Biochemist: What are the two proteins, and how does the starting design sit?

The target, a transcriptional repressor from Halanaerobiaceae: MSNEYEKIINCIEGKGVRLTPQRRAVINVFIENKDQHLTAADIYDLLKVKNRSLGLATIYRTLNLLENKGVVVRRNFDSETSSYEFIINQSEHNHLICKSCGKVIEIPDLLPDNFKEIIFEQEKFHYIAHSTKVYGYCQDCQKELREEKNNNQGVN

The starting minibinder: SKKRKRVFRQLLREFEKNFHRFLNKLEEEREGGEGGEEQEEEDDEKIDRFLEEKEKEMKRRLDAVDD

Computed backbone of the complex, before any changes:
């Protein structure tokens, strides 16, 4: 888990976010509450439970920064309050796997945002999690297979 | 107190509504073609001032509830 934490932190820094203690506190709330849509009120309450008093100005300033840098997505459907979702967490469950060399490539979640709702509507199934594995051939192995075919042309 | 918590939640909703309305106004001004790095720094200062002013106002209103 600390390796995953550092991976997330490095990704956020790579997007141009300088991590002050206050910004890190907000980010940690998202990390600890993966896959949840959080309002500013939720973040305020979760920080108070941890005995961390963070002003609303700081929370909203941080959320605005994180949204502008592509770390979170803001949703506001017919509501006076917005909720925020952490974008970075979803990619660790989805892999391309090369059948030839075994290379594993991590990809983002490519399922539609409403996939959970679709599954519930169609199957009445409470959806907790998913992961995606796609099997095929990486670019290098495709190249080797193509070259193998060319070499075999003389064996007709 | 119950009353204080209820008022806090109401004030928070007002705060957030006002903040997003303010951000939309800034975005409309940027679409008017005066964007750039200098405008972005000025907008950041405006955002900071707005948030600090509204948080102080919210605290004053919340403190008045228990009187």
């Amino acid at each position: 888990m600390s390796n995953e934490y550092e991976k997330i932190i490095n990704c956020i820094e790579g997007k141009g976010v300088r991590l002050t203690p206050q910004r890190r506190a907000v980010i940690n709330v998202f990390i600890e509450n993966k896959d949840q849509h959080l309002t500013a009120a939720d973040i305020y309450d979760l920080l108070k439970v941890k005995n961390r008093s963070l002003g609303l100005a700081t929370i909203y300033r941080t959320l605005n920064l994180l949204e502008n840098k592509g770390v979170v997505v803001r949703r506001n459907f017919d509501s006076e309050t917005s909720s925020y979702e952490f974008i970075i967490n979803q990619s660790e469950h989805n892999h391309l796997i090369c059948k030839s060399c075994g290379k594993v490539i991590e990809i983002p979640d490519l399922l539609p945002d409403n996939f959970k709702e679709i599954i519930f509507e169609q199957e009445k199934f409470h959806y907790i999690a998913h992961s995606t594995k796609v099997y095929g051939y990486c670019q290098d192995c495709q190249k080797e297979l193509r070259e193998e075919k060319n070499n075999n042309q003389g064996v007709n | 107190s119950k009353k204080r918590k209820r008022v806090f939640r109401q004030l928070l909703r007002e705060f957030e509504k006002n903040f997003h309305r303010f951000l939309n106004k800034l975005e409309e001004e940027r679409e008017g073609g005066e964007g750039g790095e200098e405008q972005e720094e000025e907008d950041d200062e405006k955002i900071d001032r707005f948030l600090e002013e509204k948080e102080k106002e919210m605290k004053r209103r919340l403190d008045a509830v228990d009187d």

Structural biologist: All structures and outcomes here are computed, not measured. Two binder helices meet the target. From the first, Phe8, Leu12, Phe15 and Phe19 cover a patch formed by the target's Ala41, Tyr44, Leu56 and Tyr60, while Glu16 hydrogen-bonds to Tyr60. From the second, Leu51 and Met58 add packing, and Glu55 hydrogen-bonds to the target's backbone. Salt bridges line the edges.

Biochemist: Each variant mutates the reference, the best binder so far. What about leucine 12 to isoleucine with glutamate 55 to valine?

Structural biologist: Leu12 packs against the target's Ala41, Leu56 and Tyr60, and Glu55 bonds to the backbone of its Leu56 and Ala57. The variant ranks lower, with no reliable pose. Valine cannot supply those hydrogen bonds, and both new residues branch close to the backbone, which may strain the helices.

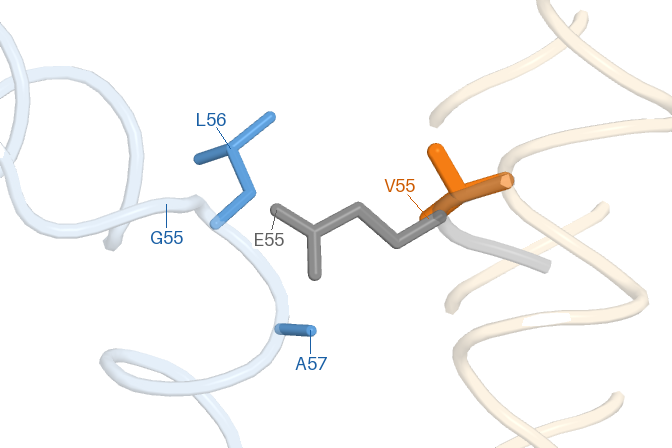
Glutamate 55 to valine near the target's Gly55, Leu56 and Ala57, with the old side chain gray, the new orange and target residues blue. Here and below, any dashes link polar atoms that lie close in one sampled model; only those that persist from model to model count as bonds in the text.

Biochemist: And glutamate 16 to phenylalanine, lysine 17 to methionine and glutamate 52 to lysine?

Structural biologist: Glu16 bonds to the target's Tyr60 and Ser82 backbone, Lys17 pairs with its Glu80, and Glu52 grazes Ala57 and Arg61. Computed binding goes down. The placement is uncertain, but losing polar partners and putting lysine near an arginine could both hurt.

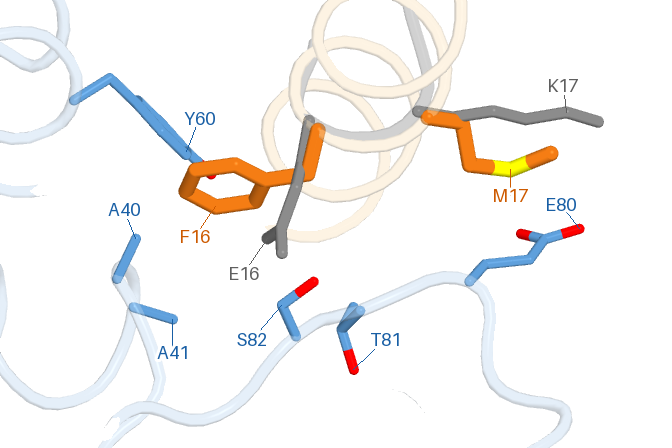
Glutamate 16 to phenylalanine and lysine 17 to methionine, overlaid on the reference pose near the target's Tyr60 and Glu80.

Biochemist: Phenylalanine 8 to methionine, with glutamate 16 to arginine?

Structural biologist: Phe8 lies against the target's Tyr44 and Leu56, and Glu16 against Tyr60 and Thr81. This ranks lower and finds no dependable pose. Arginine cannot accept hydrogen bonds as glutamate does, though losing the ring may also matter.

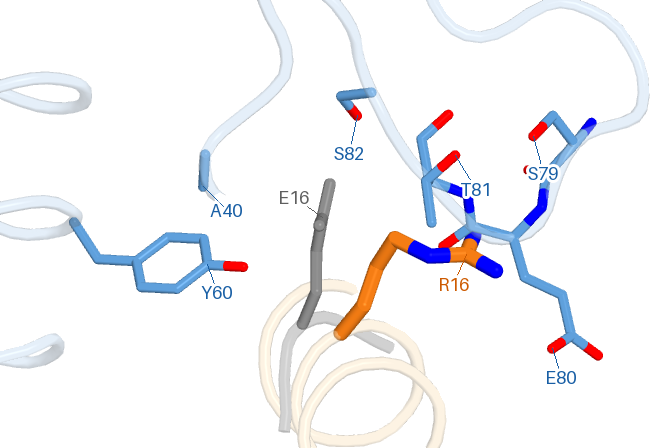
Glutamate 16 to arginine, overlaid on the reference pose near the target's Tyr60 and Ser82.

Biochemist: Phenylalanine 15 to tyrosine, glutamate 16 to aspartate and glutamate 55 to arginine?

Structural biologist: Phe15 touches the target's Tyr60, and both glutamates make their hydrogen bonds. Computed binding drops, leaving the pose unresolved. Aspartate may be too short, and arginine is a poor partner for backbone NH groups.

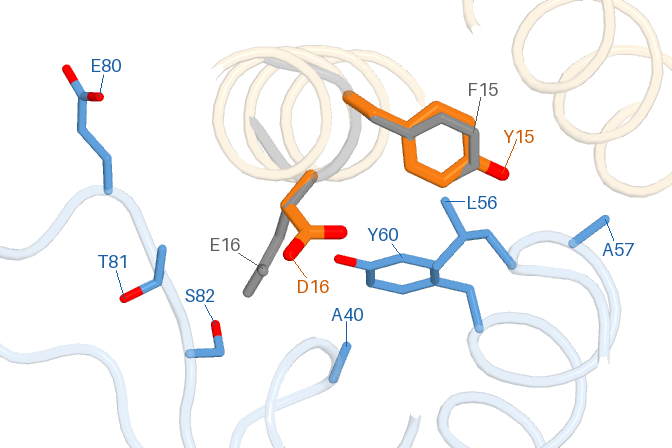
Glutamate 16 to aspartate and phenylalanine 15 to tyrosine, overlaid on the reference pose near the target's Tyr60.

Biochemist: What of phenylalanine 8 to tryptophan and histidine 20 to phenylalanine?

Structural biologist: Phe8 meets the target's Tyr44 and Leu56, and His20 its Arg74. The variant ranks higher and becomes the reference. The partners stay the same. Tryptophan probably buries more surface, and phenylalanine may lie better against arginine, but their contributions cannot be separated.

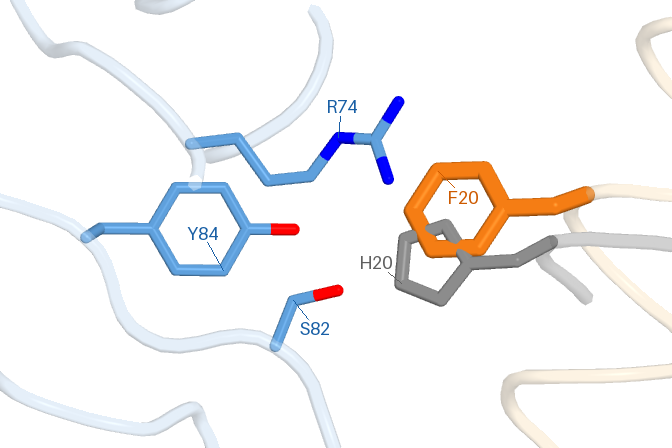
Histidine 20 to phenylalanine beside the target's Arg74, Ser82 and Tyr84.

Biochemist: Phenylalanine 19 to isoleucine, leucine 23 to lysine and aspartate 48 to serine?

Structural biologist: Phe19 rests on the target's Tyr60 and Asn64, Leu23 brushes Asn64, and Asp48 pairs with Arg61. Computed binding falls steeply, with no trustworthy pose. Removing a ring and a salt bridge together is a plausible cause.

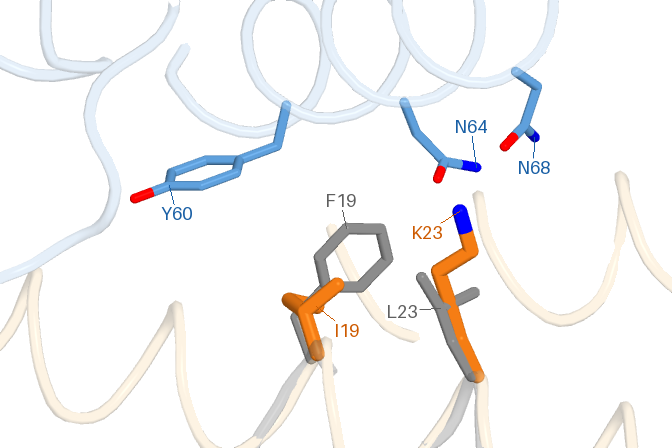
Leucine 23 to lysine and phenylalanine 19 to isoleucine, overlaid on the reference pose near the target's Tyr60 and Asn64.

Biochemist: Phenylalanine 19 to tyrosine, with isoleucine 47 to tyrosine?

Structural biologist: Phe19 has those same partners, and Ile47 hardly reaches the target's Arg61. It ranks lower. Tyr19 bonds to the backbone of the target's Tyr60 but leaves Asn64, while Tyr47 stays peripheral. The binder's Phe15 gains a contact, but Trp8, Leu12 and Leu51 each lose one, so the new bond may come at the expense of packing.

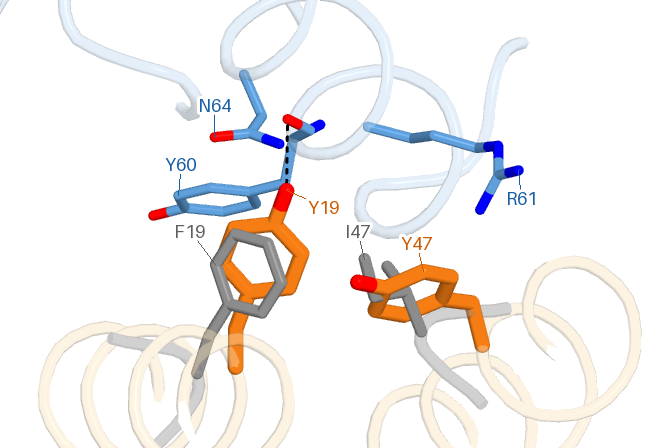
Phenylalanine 19 and isoleucine 47, each to tyrosine, near the target's Tyr60, Arg61 and Asn64.

Biochemist: Phenylalanine 15 to tyrosine and glutamate 55 to lysine?

Structural biologist: Phe15 sits on the target's Tyr60, and Glu55 against Gly55, Leu56 and Ala57. This ranks far lower, without a settled pose. Glutamate probably caps exposed NH groups where a target helix begins, which lysine cannot do.

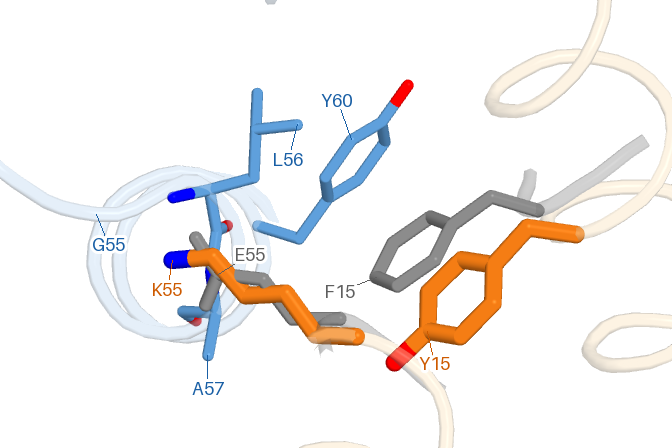
Glutamate 55 to lysine and phenylalanine 15 to tyrosine, overlaid on the reference pose near the target's Leu56, Ala57 and Tyr60.

Biochemist: Glutamate 16 to phenylalanine, phenylalanine 19 to histidine and leucine 51 to isoleucine?

Structural biologist: All three touch the target's Tyr60, with Glu16 also bonding to Ser82 and Leu51 reaching Ala57 and Arg61. Computed binding goes down sharply. No clear pose emerges, perhaps because Tyr60's surroundings change on three sides.

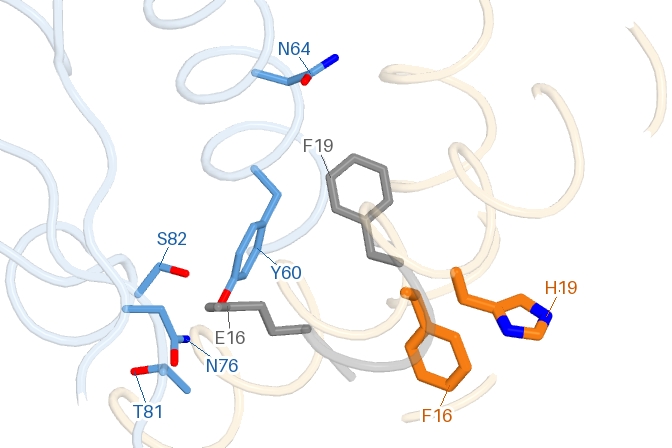
Glutamate 16 to phenylalanine and phenylalanine 19 to histidine, overlaid on the reference pose near the target's Tyr60 and Ser82.

Biochemist: Arginine 13 to asparagine and leucine 51 to glutamine?

Structural biologist: Arg13 pairs with the target's Glu80 and touches Thr81, while Leu51 nestles among Ala57, Tyr60 and Arg61. The pair ranks much lower, and its placement is unreliable. Asparagine gives up the charge, and glutamine may be too polar for that niche.

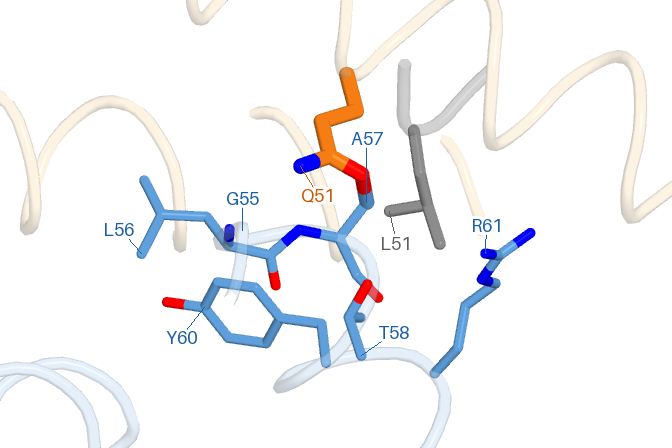
Leucine 51 to glutamine near the target's Ala57, Tyr60 and Arg61.

Biochemist: Leucine 12 to tryptophan, phenylalanine 20 to leucine and glutamate 55 to glutamine?

Structural biologist: Leu12 fills the space between the target's Ala41, Leu56 and Tyr60, Phe20 covers Arg74, and Glu55 holds the backbone. A large drop in computed binding follows, with no firm pose. Tryptophan may crowd the site, and neutral glutamine may cap less well.

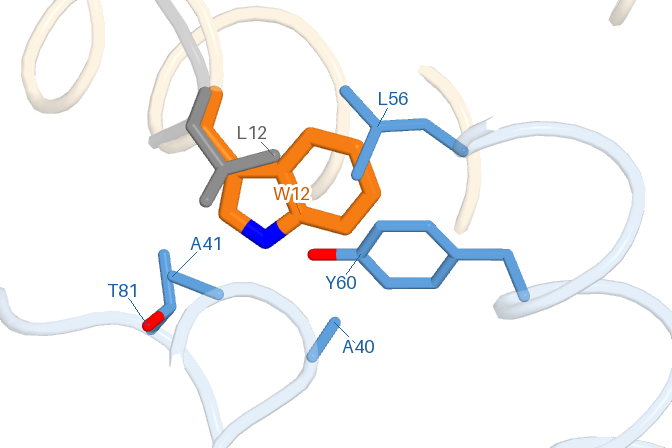
Leucine 12 to tryptophan, overlaid on the reference pose near the target's Ala41, Leu56 and Tyr60.

Biochemist: Phenylalanine 15 to tyrosine, glutamate 16 to leucine and glutamate 55 to isoleucine?

Structural biologist: Phe15 and Glu16 flank the target's Tyr60, and Glu55 binds its Leu56 and Ala57 backbone. The variant ranks far lower and cannot be placed reliably, probably because neither replacement for glutamate can hydrogen-bond through its side chain.

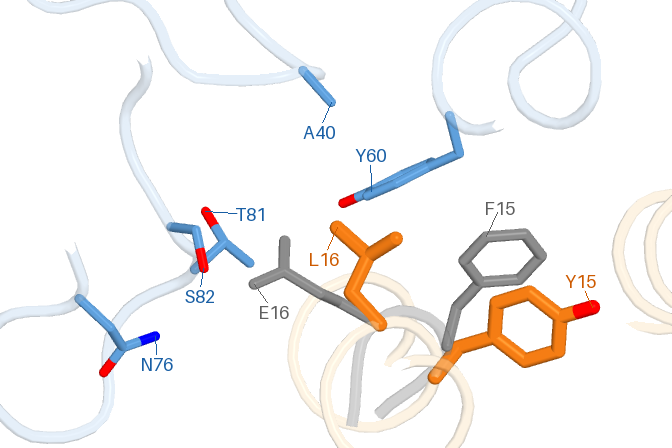
Glutamate 16 to leucine and phenylalanine 15 to tyrosine, overlaid on the reference pose near the target's Tyr60 and Ser82.

Biochemist: Leucine 12 to phenylalanine with leucine 51 to glutamine?

Structural biologist: Both leucines pack against the target's Tyr60, one from each helix. Computed binding plunges, and the pose is in doubt. Extra bulk on one side and polarity on the other could each spoil the fit.

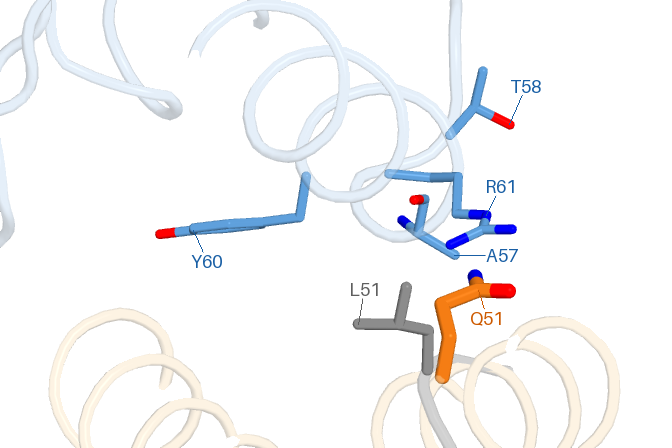
Leucine 51 to glutamine, overlaid on the reference pose near the target's Ala57, Tyr60 and Arg61.

Biochemist: Aspartate 44 to glutamine, leucine 51 to tryptophan and glutamate 55 to serine?

Structural biologist: Asp44 forms a salt bridge with the target's Arg61, Leu51 packs alongside, and Glu55 bonds to the nearby backbone. It ranks much lower, with no convincing pose. Two charges vanish, and tryptophan may not fit.

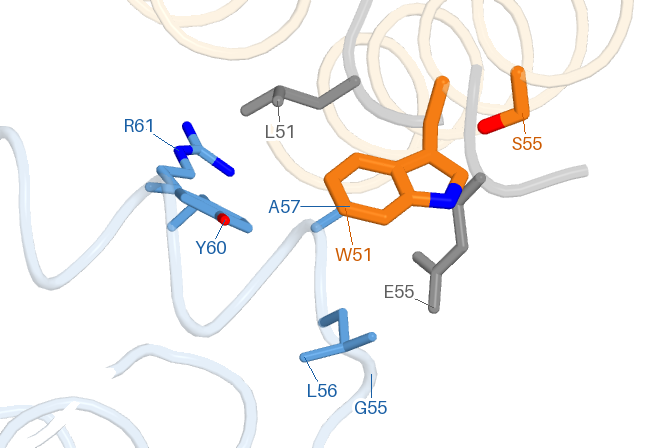
Leucine 51 to tryptophan and glutamate 55 to serine near the target's Leu56, Ala57 and Arg61.

Biochemist: Leucine 12 to phenylalanine and leucine 23 to methionine?

Structural biologist: Leu12 sits among the target's Ala41, Leu56 and Tyr60, while Leu23 only skims Asn64. Computed binding goes far down, and no secure pose remains. Since position 23 is peripheral, crowding at 12 seems the likelier cause.

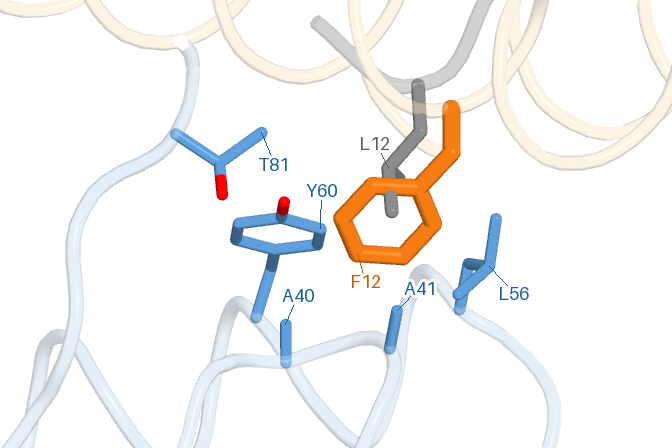
Leucine 12 to phenylalanine near the target's Ala41, Leu56 and Tyr60.

Biochemist: Lysine 5 to arginine and methionine 58 to phenylalanine?

Structural biologist: Lys5 has no lasting target contact, and Met58 touches the target's Leu56. This ranks far higher and is the new reference. Arg5 forms a salt bridge with the target's Asp45, and Phe58 packs on Leu56, which gains contact with the binder's Phe15 and loses packing with Glu55. Both the added charge pair and fuller burial of Leu56 may help.

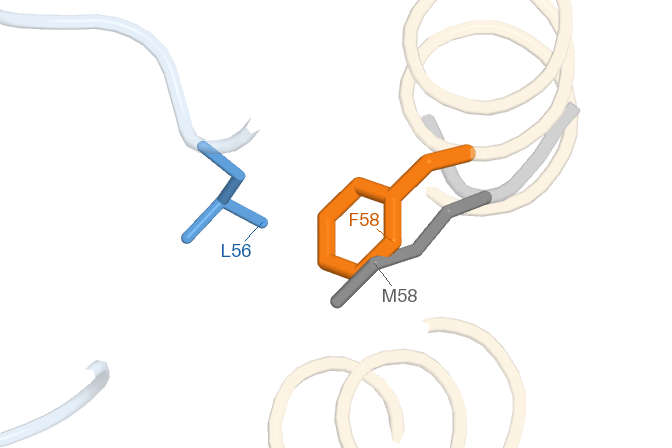
Methionine 58 to phenylalanine beside the target's Leu56.

Biochemist: Phenylalanine 19 to serine and isoleucine 47 to threonine?

Structural biologist: Phe19 spans the target's Tyr60 and Asn64, and Ile47 just grazes Asn64. Computed binding drops heavily. Ser19 keeps only Tyr60, and Thr47 meets Arg61. The binder's Leu12, Phe20 and Glu40 gain contacts while Trp8, Leu51 and Glu55 lose some, suggesting a shift once the ring is gone.

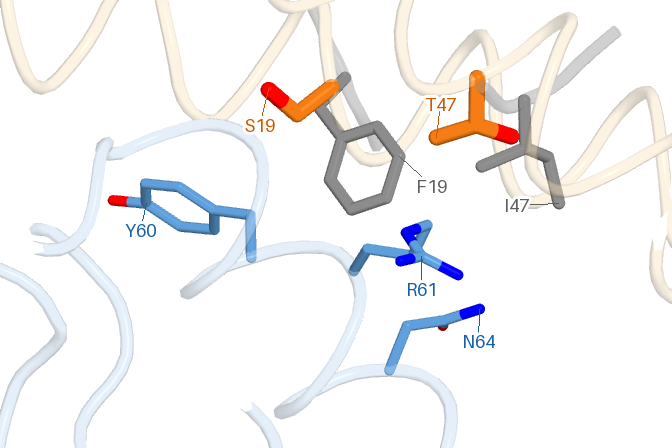
Phenylalanine 19 to serine and isoleucine 47 to threonine near the target's Tyr60, Arg61 and Asn64.

Biochemist: Phenylalanine 15 to tyrosine and phenylalanine 19 to tryptophan?

Structural biologist: Phe15 contacts the target's Leu56 and Tyr60, and Phe19 its Tyr60 and Asn64. The variant ranks lower. Both new rings keep those partners, but the binder's Trp8 leaves Leu56, so the added bulk may nudge the helix.

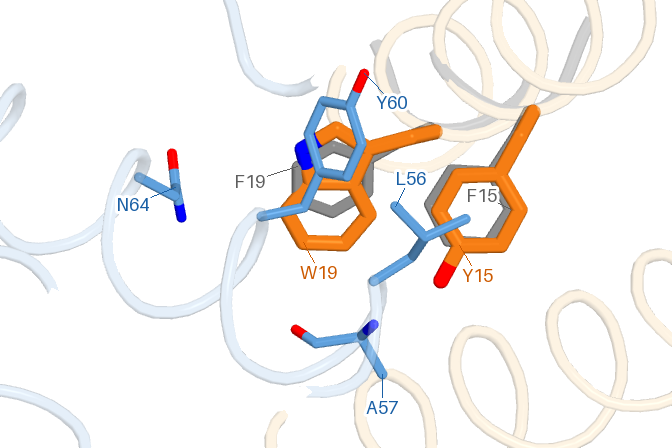
Phenylalanine 15 to tyrosine and phenylalanine 19 to tryptophan near the target's Leu56, Tyr60 and Asn64.

Biochemist: Asparagine 24 to alanine, glutamate 52 to aspartate and leucine 62 to phenylalanine?

Structural biologist: Only Glu52 touches the target, lightly, at Ala57. Computed binding goes up, and all three are kept. Asp52 forms a salt bridge with the target's Arg61, a plausible source of the gain, and the binder's Leu51 adds contact with Tyr60. Ala24 and Phe62 make no steady target contact, so the contacts cannot explain any part they play.

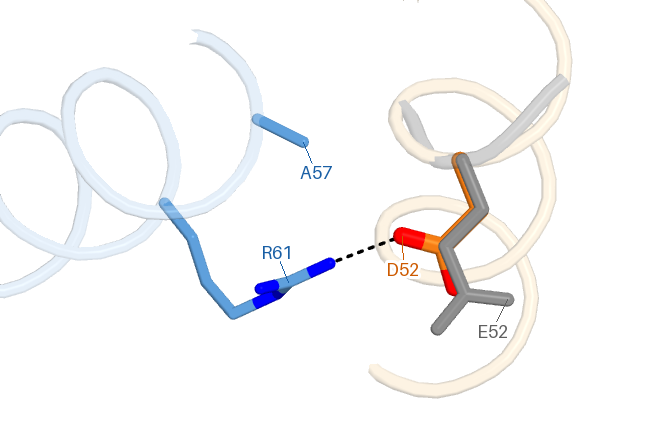
Glutamate 52 to aspartate near the target's Ala57 and Arg61.

Biochemist: Which design is best overall?

Structural biologist: That one, which ranks far higher than the start and has a confidently predicted interface. It carries the new Arg5, Trp8, Phe20, Ala24, Asp52, Phe58 and Phe62.

Its sequence: SKKRRRVWRQLLREFEKNFFRFLAKLEEEREGGEGGEEQEEEDDEKIDRFLDEKEKEFKRRFDAVDD

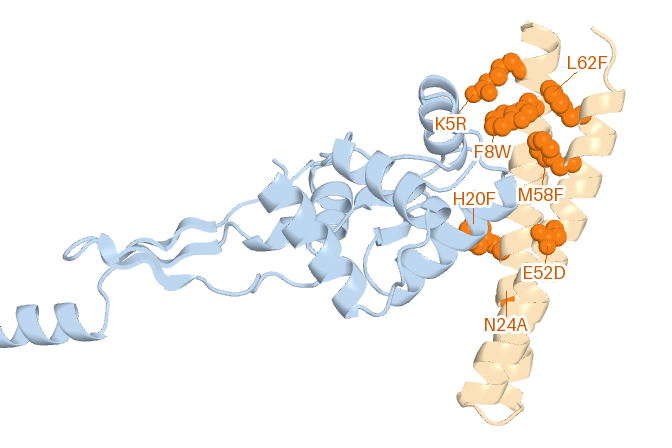
The final complex, with the target pale blue, the binder pale orange and side chains that differ from the start as orange spheres.

Biochemist: So what does this target want from a binder?

Structural biologist: The predictions favor a close hydrophobic fit around the target's Leu56 and Tyr60, made by the binder's Leu12, Leu51, Phe15 and Phe19. Large rings suit the margins, at binder positions 8, 20 and 58. Glutamate is favored at 16, for the target's Tyr60 and Ser82, and at 55, for its exposed backbone. Around the rim, the binder's Arg5 and Arg13 meet the target's Asp45 and Glu80, while Asp48 and Asp52 meet its Arg61.

The predictions argue against replacing either of those glutamates, or changing the size, shape or polarity of the four central residues. These mutations always come in combinations, though, so the case against any single one remains an inference.